Biochemist: A glutamine on one of the target's helices touches both CDR2 and CDR3 of this nanobody. The target is a bacterial nuclear transport factor 2 family protein, with the sequence: MADRDDVLARLGRLEDERAVLRTLHRYCHAIDYGVESEWVDCFTSEGVFDTRYAAGQGMESARYSGRGELAAFIAQHPRAPKTKHKHVIAVPLIDLSGDRADASSYFELLLADDADRRIFAFGRYLDRLERCADGIWRFSLRIAEIESAGTDFPGR

The starting nanobody is: EVQLVESGGGLVQPGGSLTLSCAASGFTFSDYIMAWYRQAPGKKRELVAGVNDEGRPIYMDSVKGRFTISRDNAKNSVYLQMNSLRAEDTAVYYCAASRFLALFRGYWGQGTLVTVSS

Predicted structure:
């Protein structure tokens, strides 16, 4: 009975880790294809999407807090099929603590146009998540830490 | 050569209106998010409004309801209709282009000055 309870607890942690990963993946699928309600649902009702750029690049961080601002952000974001891009994540590290999780992962934003395909940007996601009452894990905070982004124009 | 050329700035009284225009060339205009930014003396440059490649806009709270962004892909142009202007709208307004708003490293125009003063 003690061994069984330990096994069930370990299974629960593995299931939670996989559920956190699912949310990381849902984000990418939803933003690439413009599934706006699914993208917003990746966040808690007070969730924050925060973009940060390396200092000295003449760029400003942008912060979107709550469902209204998140909905406005995703509504203007380019989407397939017109924009051929992919948010690709890799190397996730997930630390669970009860109903909360911290995650970090790398991202690459792939972009294709008529003549070329390239990594347009890369960096990492720094995430805080919580398990909601419906059992779904959602971002309370997603920081997109942009380490590099290409130029928007060919030949520059 | 990529070019963004802003026009339409000027002096206007509070409550007045102006239309800013930006003519773009040297890139596939219809693939880009077009945006207006502004920079007041002593302040950081800030986003005012953007319009994506499919015509969907975003506005900062300070201008929502007063400003309207639009684009004309046939003319490679983006416009900012500014109504109910206030003194705090005084700034140099810049046209910008980028593939993604969250990853904005965009190309800037030269700017056009808007002064709202009695």
């Amino acid at each position: 009975m003690a061994d069984r309870d330990d096994v069930l607890a370990r299974l629960g942690r593995l299931e939670d880790e996989r559920a956190v990963l699912r949310t990381l993946h849902r984000y990418c699928h939803a933003i690439d294809y413009g599934v706006e309600s699914e993208w917003v649902d990746c966040f808690t009702s007070e969730g924050v999407f925060d973009t940060r750029y390396a200092a000295g690049q003449g760029m400003e961080s942008a912060r979107y807090s709550g469902r209204g601002e998140l909905a406005a952000f995703i509504a203007q974001h380019p989407r397939a099929p017109k924009t051929k891009h992919k948010h690709v994540i890799a190397v996730p590290l997930i630390d669970l603590s009860g109903d909360r999780a911290d995650a970090s992962s790398y991202f690459e934003l792939l972009l294709a146009d008529d003549a070329d395909r390239r990594i347009f940007a890369f960096g990492r996601y720094l995430d805080r998540l919580e398990r909601c009452a419906d059992g779904i894990w959602r971002f309370s905070l997603r920081i997109a830490e942009i380490e590099s982004a290409g130029t928007d124009f060919p030949g520059r | 050569e990529v070019q963004l050329v802003e026009s339409g700035g000027g002096l206007v009284q509070p409550g007045g209106s102006l239309t800013l225009s930006c003519a773009a060339s040297g890139f596939t205009f219809s693939d880009y998010i077009m945006a207006w930014y502004r920079q007041a003396p002593g302040k950081k440059r800030e986003l005012v409004a953007g319009v994506n490649d499919e015509g969907r806009p975003i506005y900062m709270d300070s201008v929502k309801g007063r400003f309207t962004i639009s684009r004309d892909n046939a003319k490679n142009s983006v416009y900012l209709q500014m109504n109910s202007l206030r003194a705090e709208d005084t700034a140099v307004y810049y046209c910008a282009a980028s593939r993604f708003l969250a990853l904005f490293r965009g190309y800037w125009g030269q700017g056009t000055l808007v002064t709202v003063s009695s």

How do they meet?

Structural biologist: Every structure and binding outcome here comes from computation, not experiment. With each chain numbered sequentially, that glutamine is target Q76. The binder's CDR2 lies against its helix, CDR3 reaches toward hydrophobic residues on the target's strands, and CDR1 touches nearby loops.

Biochemist: What does R99A/A102L do in the binder's CDR3?

Structural biologist: That design scores far below the start, with no reliable binding position. R99 had touched target L111 and made a backbone hydrogen bond to D152, while A102 rested on target F73. Lost packing or added bulk could be responsible, but the mutations aren't separated.

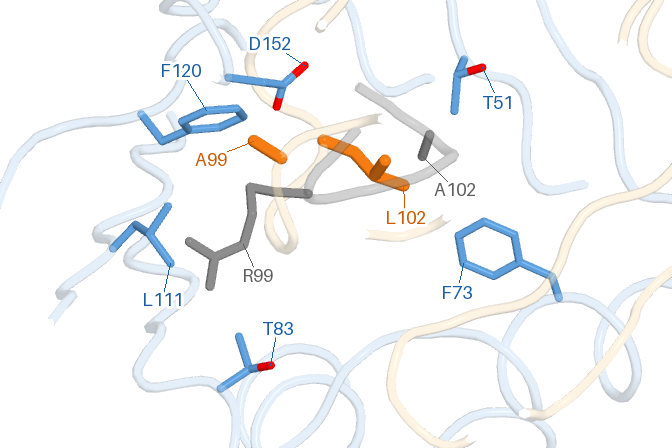
R99A/A102L overlaid on the earlier pose, with old side chains gray, new ones orange, and target residues, including F73, L111 and D152, blue. These views use one predicted model apiece and draw its polar contacts as dashes; the discussion ignores those that don't recur across predictions.

Biochemist: And N52R, in CDR2?

Structural biologist: It is predicted to be neutral. N52 hydrogen-bonds to the backbone of target Q76; arginine bonds to that of A75 instead and still touches Q76, though it approaches the like-charged target R79. It looks like an even trade. The start remains the parent sequence, the best so far, on which mutations are made.

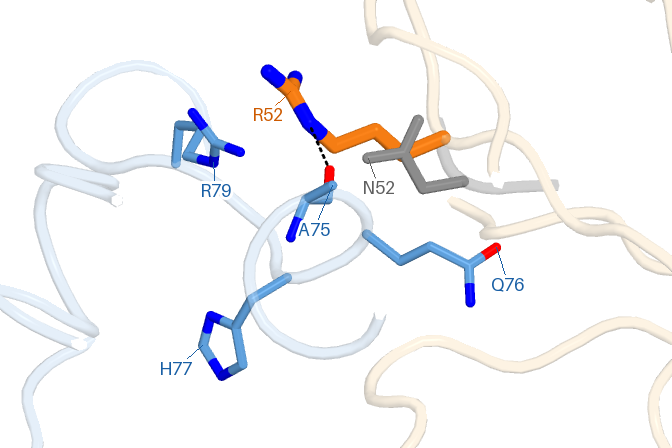
N52R beside target A75, Q76 and R79.

Biochemist: How about F27Y/Y32F in CDR1?

Structural biologist: The design scores about level and isn't kept. Both rings still lie against target F153. Position 32 loses its hydroxyl and its hydrogen bond to the target's D152 backbone, which suggests that bond is dispensable.

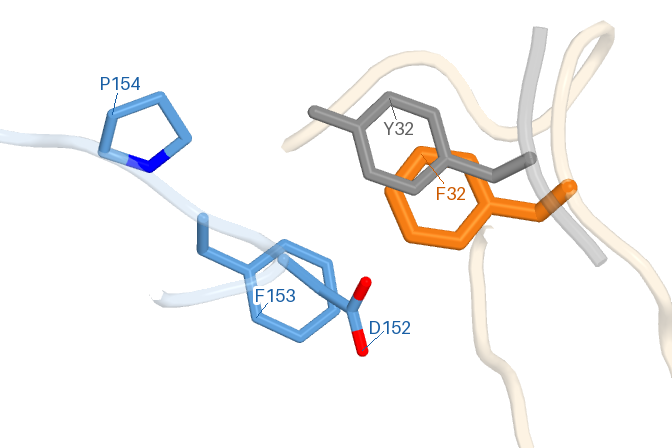
Y32F with target D152, F153 and P154.

Biochemist: What if CDR3 carries F100W?

Structural biologist: Predicted affinity is essentially unchanged, so F100 stays. It sits in a pocket formed by target H77, P78, T83, H85, L109, L111 and F120. Tryptophan touches all of those except T83, so the pocket seems to accept a larger ring without rewarding it.

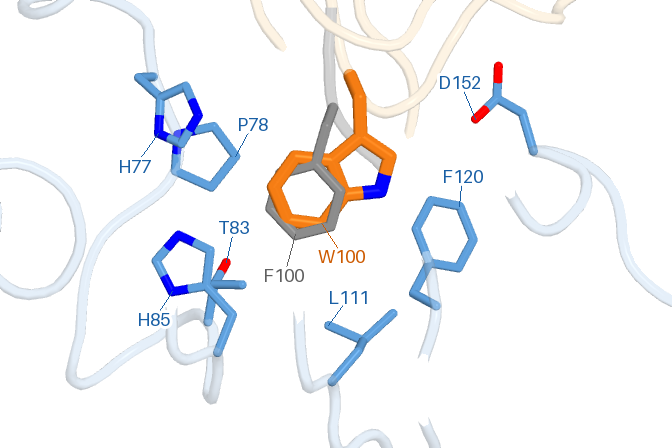
F100W among target H77, P78, H85, L111 and F120.

Biochemist: How does I33A/F100L fare?

Structural biologist: It comes out far behind in the prediction and can't be placed with confidence. Alanine shortens a CDR1 side chain that lay on target P78, and leucine replaces the ring in the pocket. Either could cost packing.

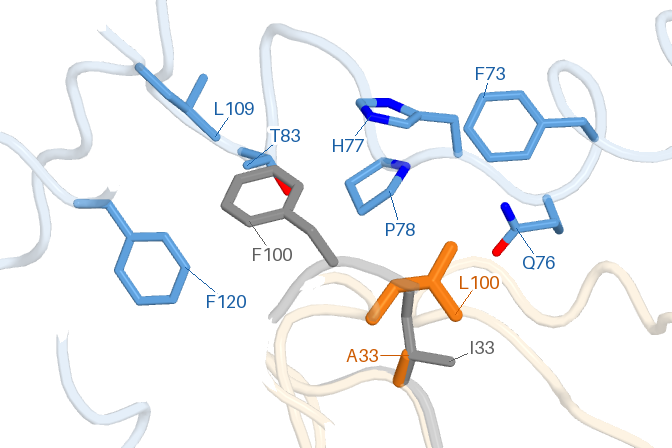
I33A/F100L overlaid on the earlier pose, near target H77, P78, L109 and F120.

Biochemist: And F100L alone?

Structural biologist: It also scores far below the parent sequence, with no dependable pose, so this mutation suffices without I33A. Since phenylalanine and tryptophan both work, I infer that the pocket needs a broad aromatic face, and hydrophobicity alone is not enough.

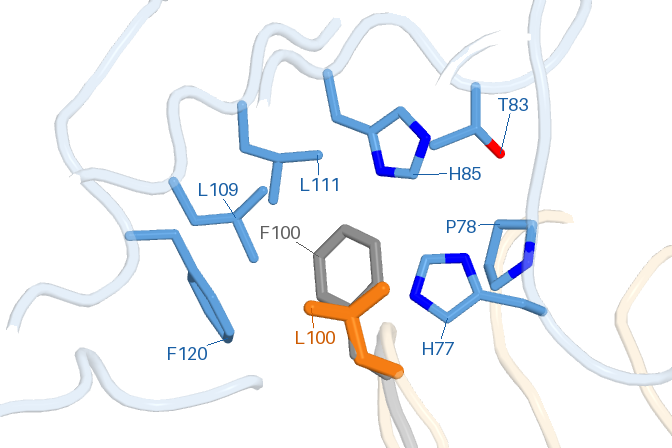
F100L among target H77, H85, L109, L111 and F120.

Biochemist: What about N52R/L103R?

Structural biologist: Predicted affinity decreases sharply, and the placement becomes uncertain. N52R alone was neutral, which points to L103R in CDR3. That leucine lies on target F120, A121 and I146, a nonpolar patch where burying a charge would probably be costly.

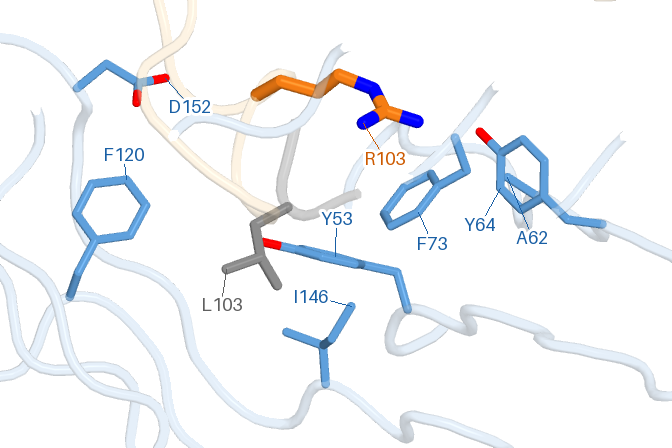
L103R overlaid on the earlier pose, near target Y53, F120 and I146.

Biochemist: What comes of I33Y/N52Y?

Structural biologist: The pair is predicted to be strongly deleterious, and no convincing complex forms. I33 and N52 sit against target P78 and Q76, respectively. Rigid rings may crowd that stretch, even though flexible arginine fits at 52, but I can't single out either tyrosine.

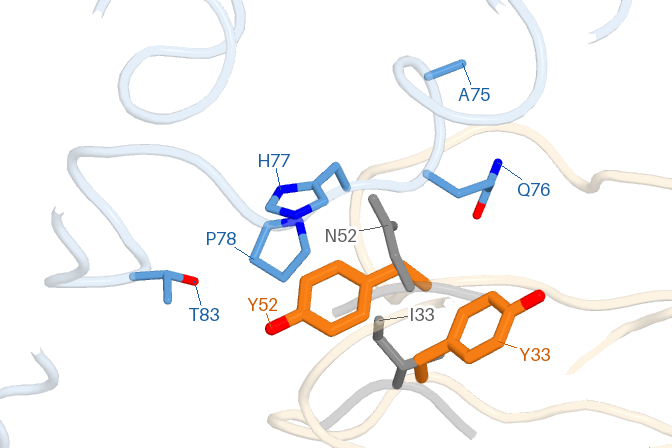
I33Y/N52Y beside target Q76, H77 and P78.

Biochemist: How does L101I/F104G do in CDR3?

Structural biologist: It comes out ahead in the prediction and becomes the parent sequence. I101 keeps the leucine's contact with target Q76 and adds F73. F104 only grazed target M59, whereas G104 makes a backbone hydrogen bond to target Y53. Glycine may let the loop settle against that strand, though either mutation could supply the gain.

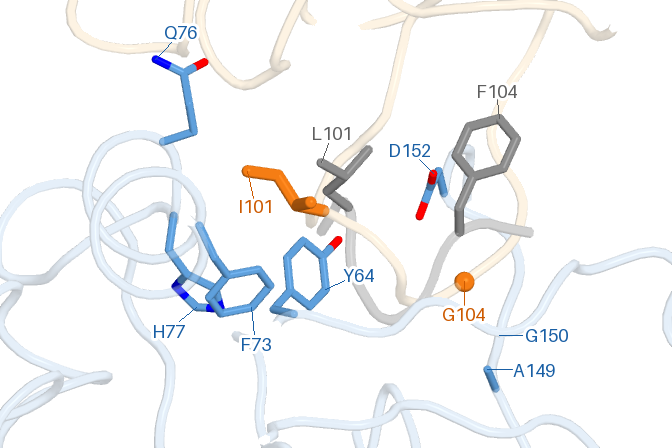
L101I/F104G with target Y64, F73, Q76 and A149.

Biochemist: What does S98G/F100R do from there?

Structural biologist: That design scores far below its parent, with no trustworthy pose. S98 only brushed target D152, while F100 filled the pocket. Given F100L, I suspect the exchange of a ring for a charge, although glycine might also loosen CDR3.

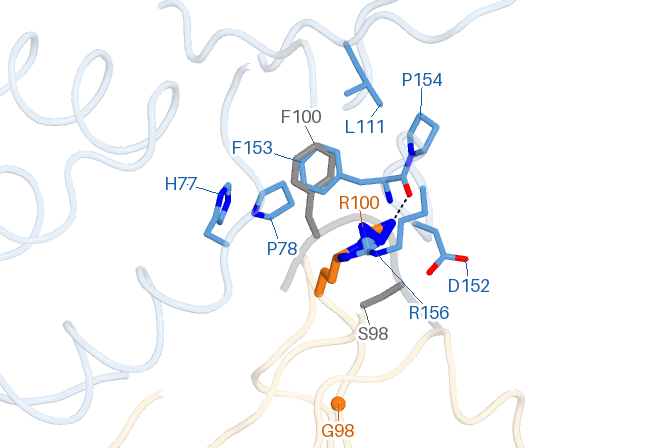
S98G/F100R near target H77, P78, L111 and D152.

Biochemist: And the CDR3 charge reversal R105E?

Structural biologist: Predicted affinity increases, and the mutation is carried forward. R105 touched target M59 and T151 and hydrogen-bonded to the backbones of Q57 and D152. Glutamate keeps only M59, while binder R56 picks up a hydrogen bond to the target's A75 backbone. These contacts don't readily explain the gain.

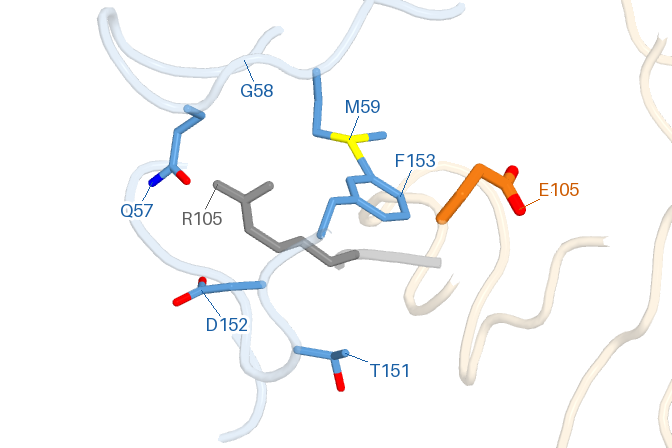
R105E with target Q57, M59, T151 and D152.

Biochemist: What happens with R56Y/I58L in CDR2?

Structural biologist: The pair is predicted to be beneficial and joins the parent sequence. Y56 rests on target Q76, giving up the arginine's hydrogen bonds and salt bridge to target E36, but also its closeness to positive R79. Where I58 touched only Q76, L58 also reaches target Y64, A72 and F73. Binder framework residues Y37 and K44 now meet target M59. Broader packing plausibly outweighs the lost polar bonds, though neither mutation is isolated.

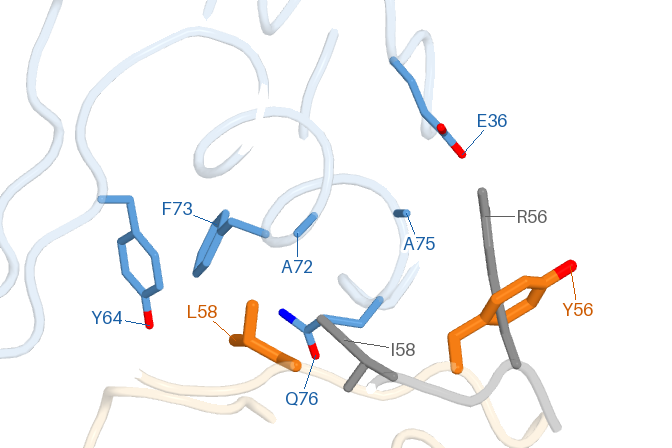
R56Y/I58L with target E36, Y64, A72, F73 and Q76.

Biochemist: How about R99S/Y107F in CDR3?

Structural biologist: It falls far behind in the prediction, and the binder sits differently. In the parent sequence, R99 lies against target L111 and F120 and forms a salt bridge with D113; serine holds no consistent contact. Neither ring at 107 has a stable partner, so losing arginine is the likelier cause.

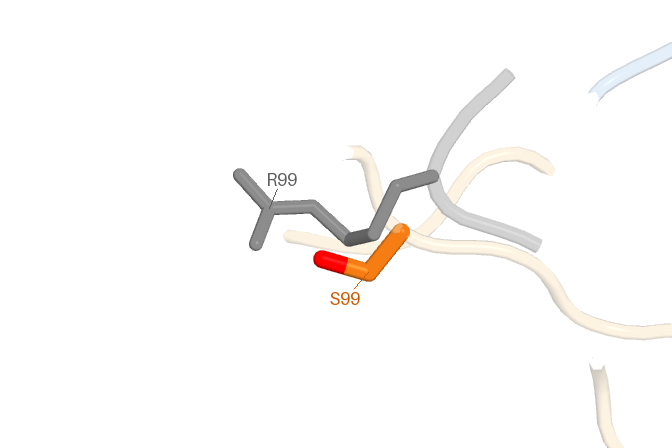
R99S, with the old binder overlaid on the new pose and no target residue close enough to draw.

Biochemist: Where does E54W/E105R land?

Structural biologist: Far below the parent sequence in predicted affinity. In CDR2, the salt bridge from E54 to target K82 gives way to tryptophan lying on R79. E105, by now against target F120, becomes an arginine contacting G150 and T151. Binder R99 also loses target F120, and G104 its bond to Y53. The result fits the earlier preference for glutamate at 105, but E54W may contribute.

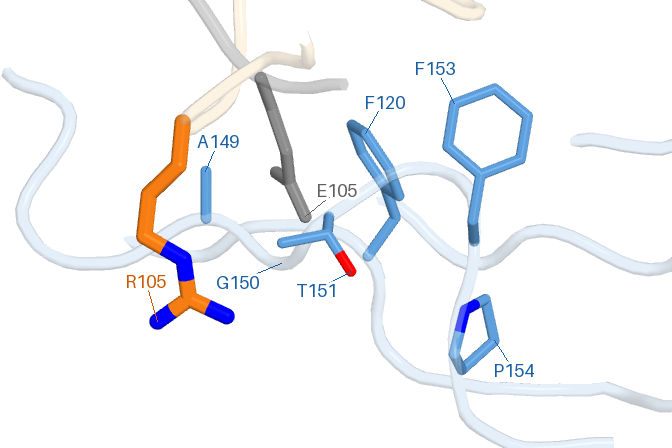
E105R near target F120, G150 and T151.

Biochemist: What about N52Q/L58S in CDR2?

Structural biologist: Predicted affinity decreases greatly, leaving no well-defined complex. Serine is probably too small and polar to cover target Y64, A72 and F73 as leucine did. The longer glutamine might also miss the hydrogen bond that N52 made to the target's Q76 backbone.

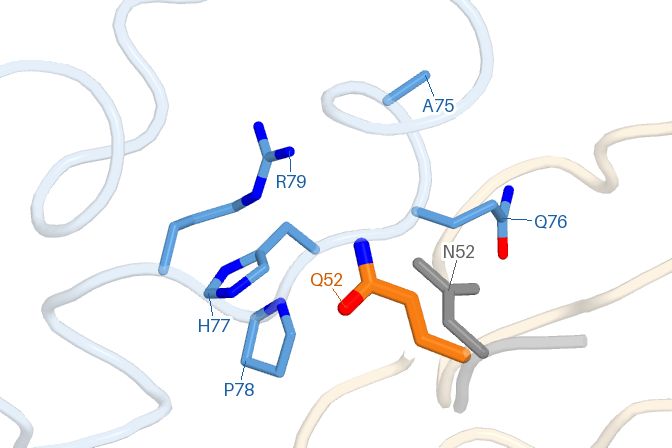
N52Q beside target A75, Q76 and R79.

Biochemist: And A102M/E105L in CDR3?

Structural biologist: That is predicted to be highly deleterious, with the pose unresolved. A102 made a backbone hydrogen bond to target Y53, and E105 touched target F120. Both designs that enlarge 102 fare badly, suggesting limited room, but each carries another mutation.

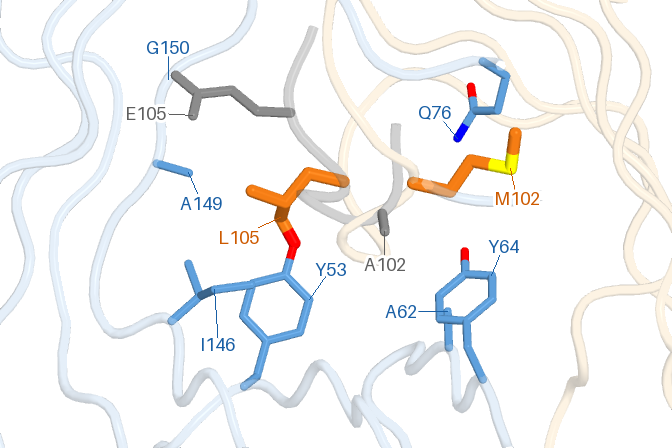
A102M/E105L near target Y53, Y64, I146 and A149.

Biochemist: What does G104K/Y107S do in that loop?

Structural biologist: It scores far below the parent sequence and finds no secure placement. Y107 had no lasting contact, whereas the G104 backbone bonded to target Y53. Lysine may disturb a loop shape that glycine allows, though Y107 could matter within the nanobody itself.

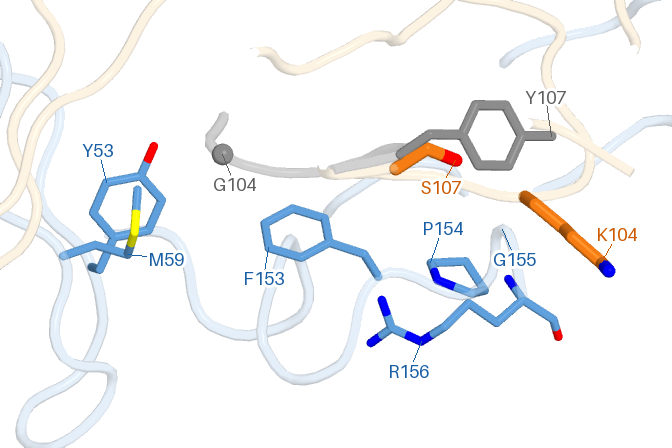
G104K/Y107S overlaid on the earlier pose, near target Y53, M59 and F153.

Biochemist: Which design is best overall?

Structural biologist: The one carrying R56Y/I58L/L101I/F104G/R105E, which comes out far ahead of the start and has a confidently predicted interface. Its sequence is: EVQLVESGGGLVQPGGSLTLSCAASGFTFSDYIMAWYRQAPGKKRELVAGVNDEGYPLYMDSVKGRFTISRDNAKNSVYLQMNSLRAEDTAVYYCAASRFIALGEGYWGQGTLVTVSS

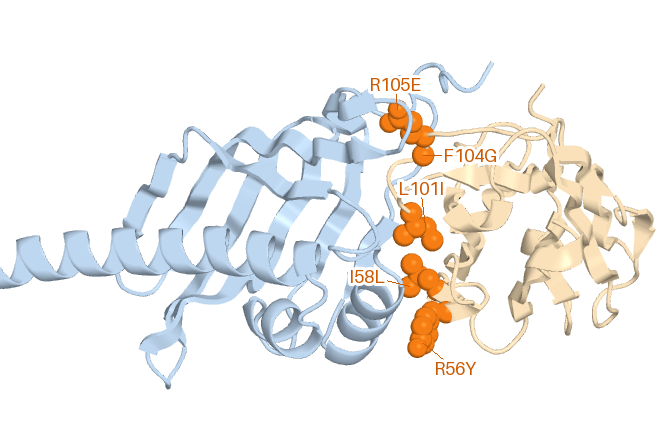
The whole final complex, with the target pale blue, the binder pale orange and side chains that differ from the start as orange spheres.

Biochemist: So what does this target want from a binder?

Structural biologist: The predictions favor a CDR3 anchored by an aromatic ring at 100, in the pocket lined by target H77, H85, L109, L111 and F120. That is the firmest lesson, because single mutations test it. Glutamate is also favored over arginine at 105, for unclear reasons.

Paired mutations suggest the rest. The binder does well with leucine at 103 on target F120 and I146, and arginine at 99 reaching target D113. Isoleucine at 101 and leucine at 58 cover target F73 and Q76, with tyrosine at 56 alongside. Small residues at 102 and 104 offer their backbones to target Y53. Around this core, binder D53 and E54 pair with target K82, and the framework rests on the target's M59 loop.

The predictions argue against leucine or arginine at 100 and a positive charge at 103. More tentatively, they disfavor shortening 58 or 99, adding bulk at 102 or 104, and putting tyrosines at both 33 and 52.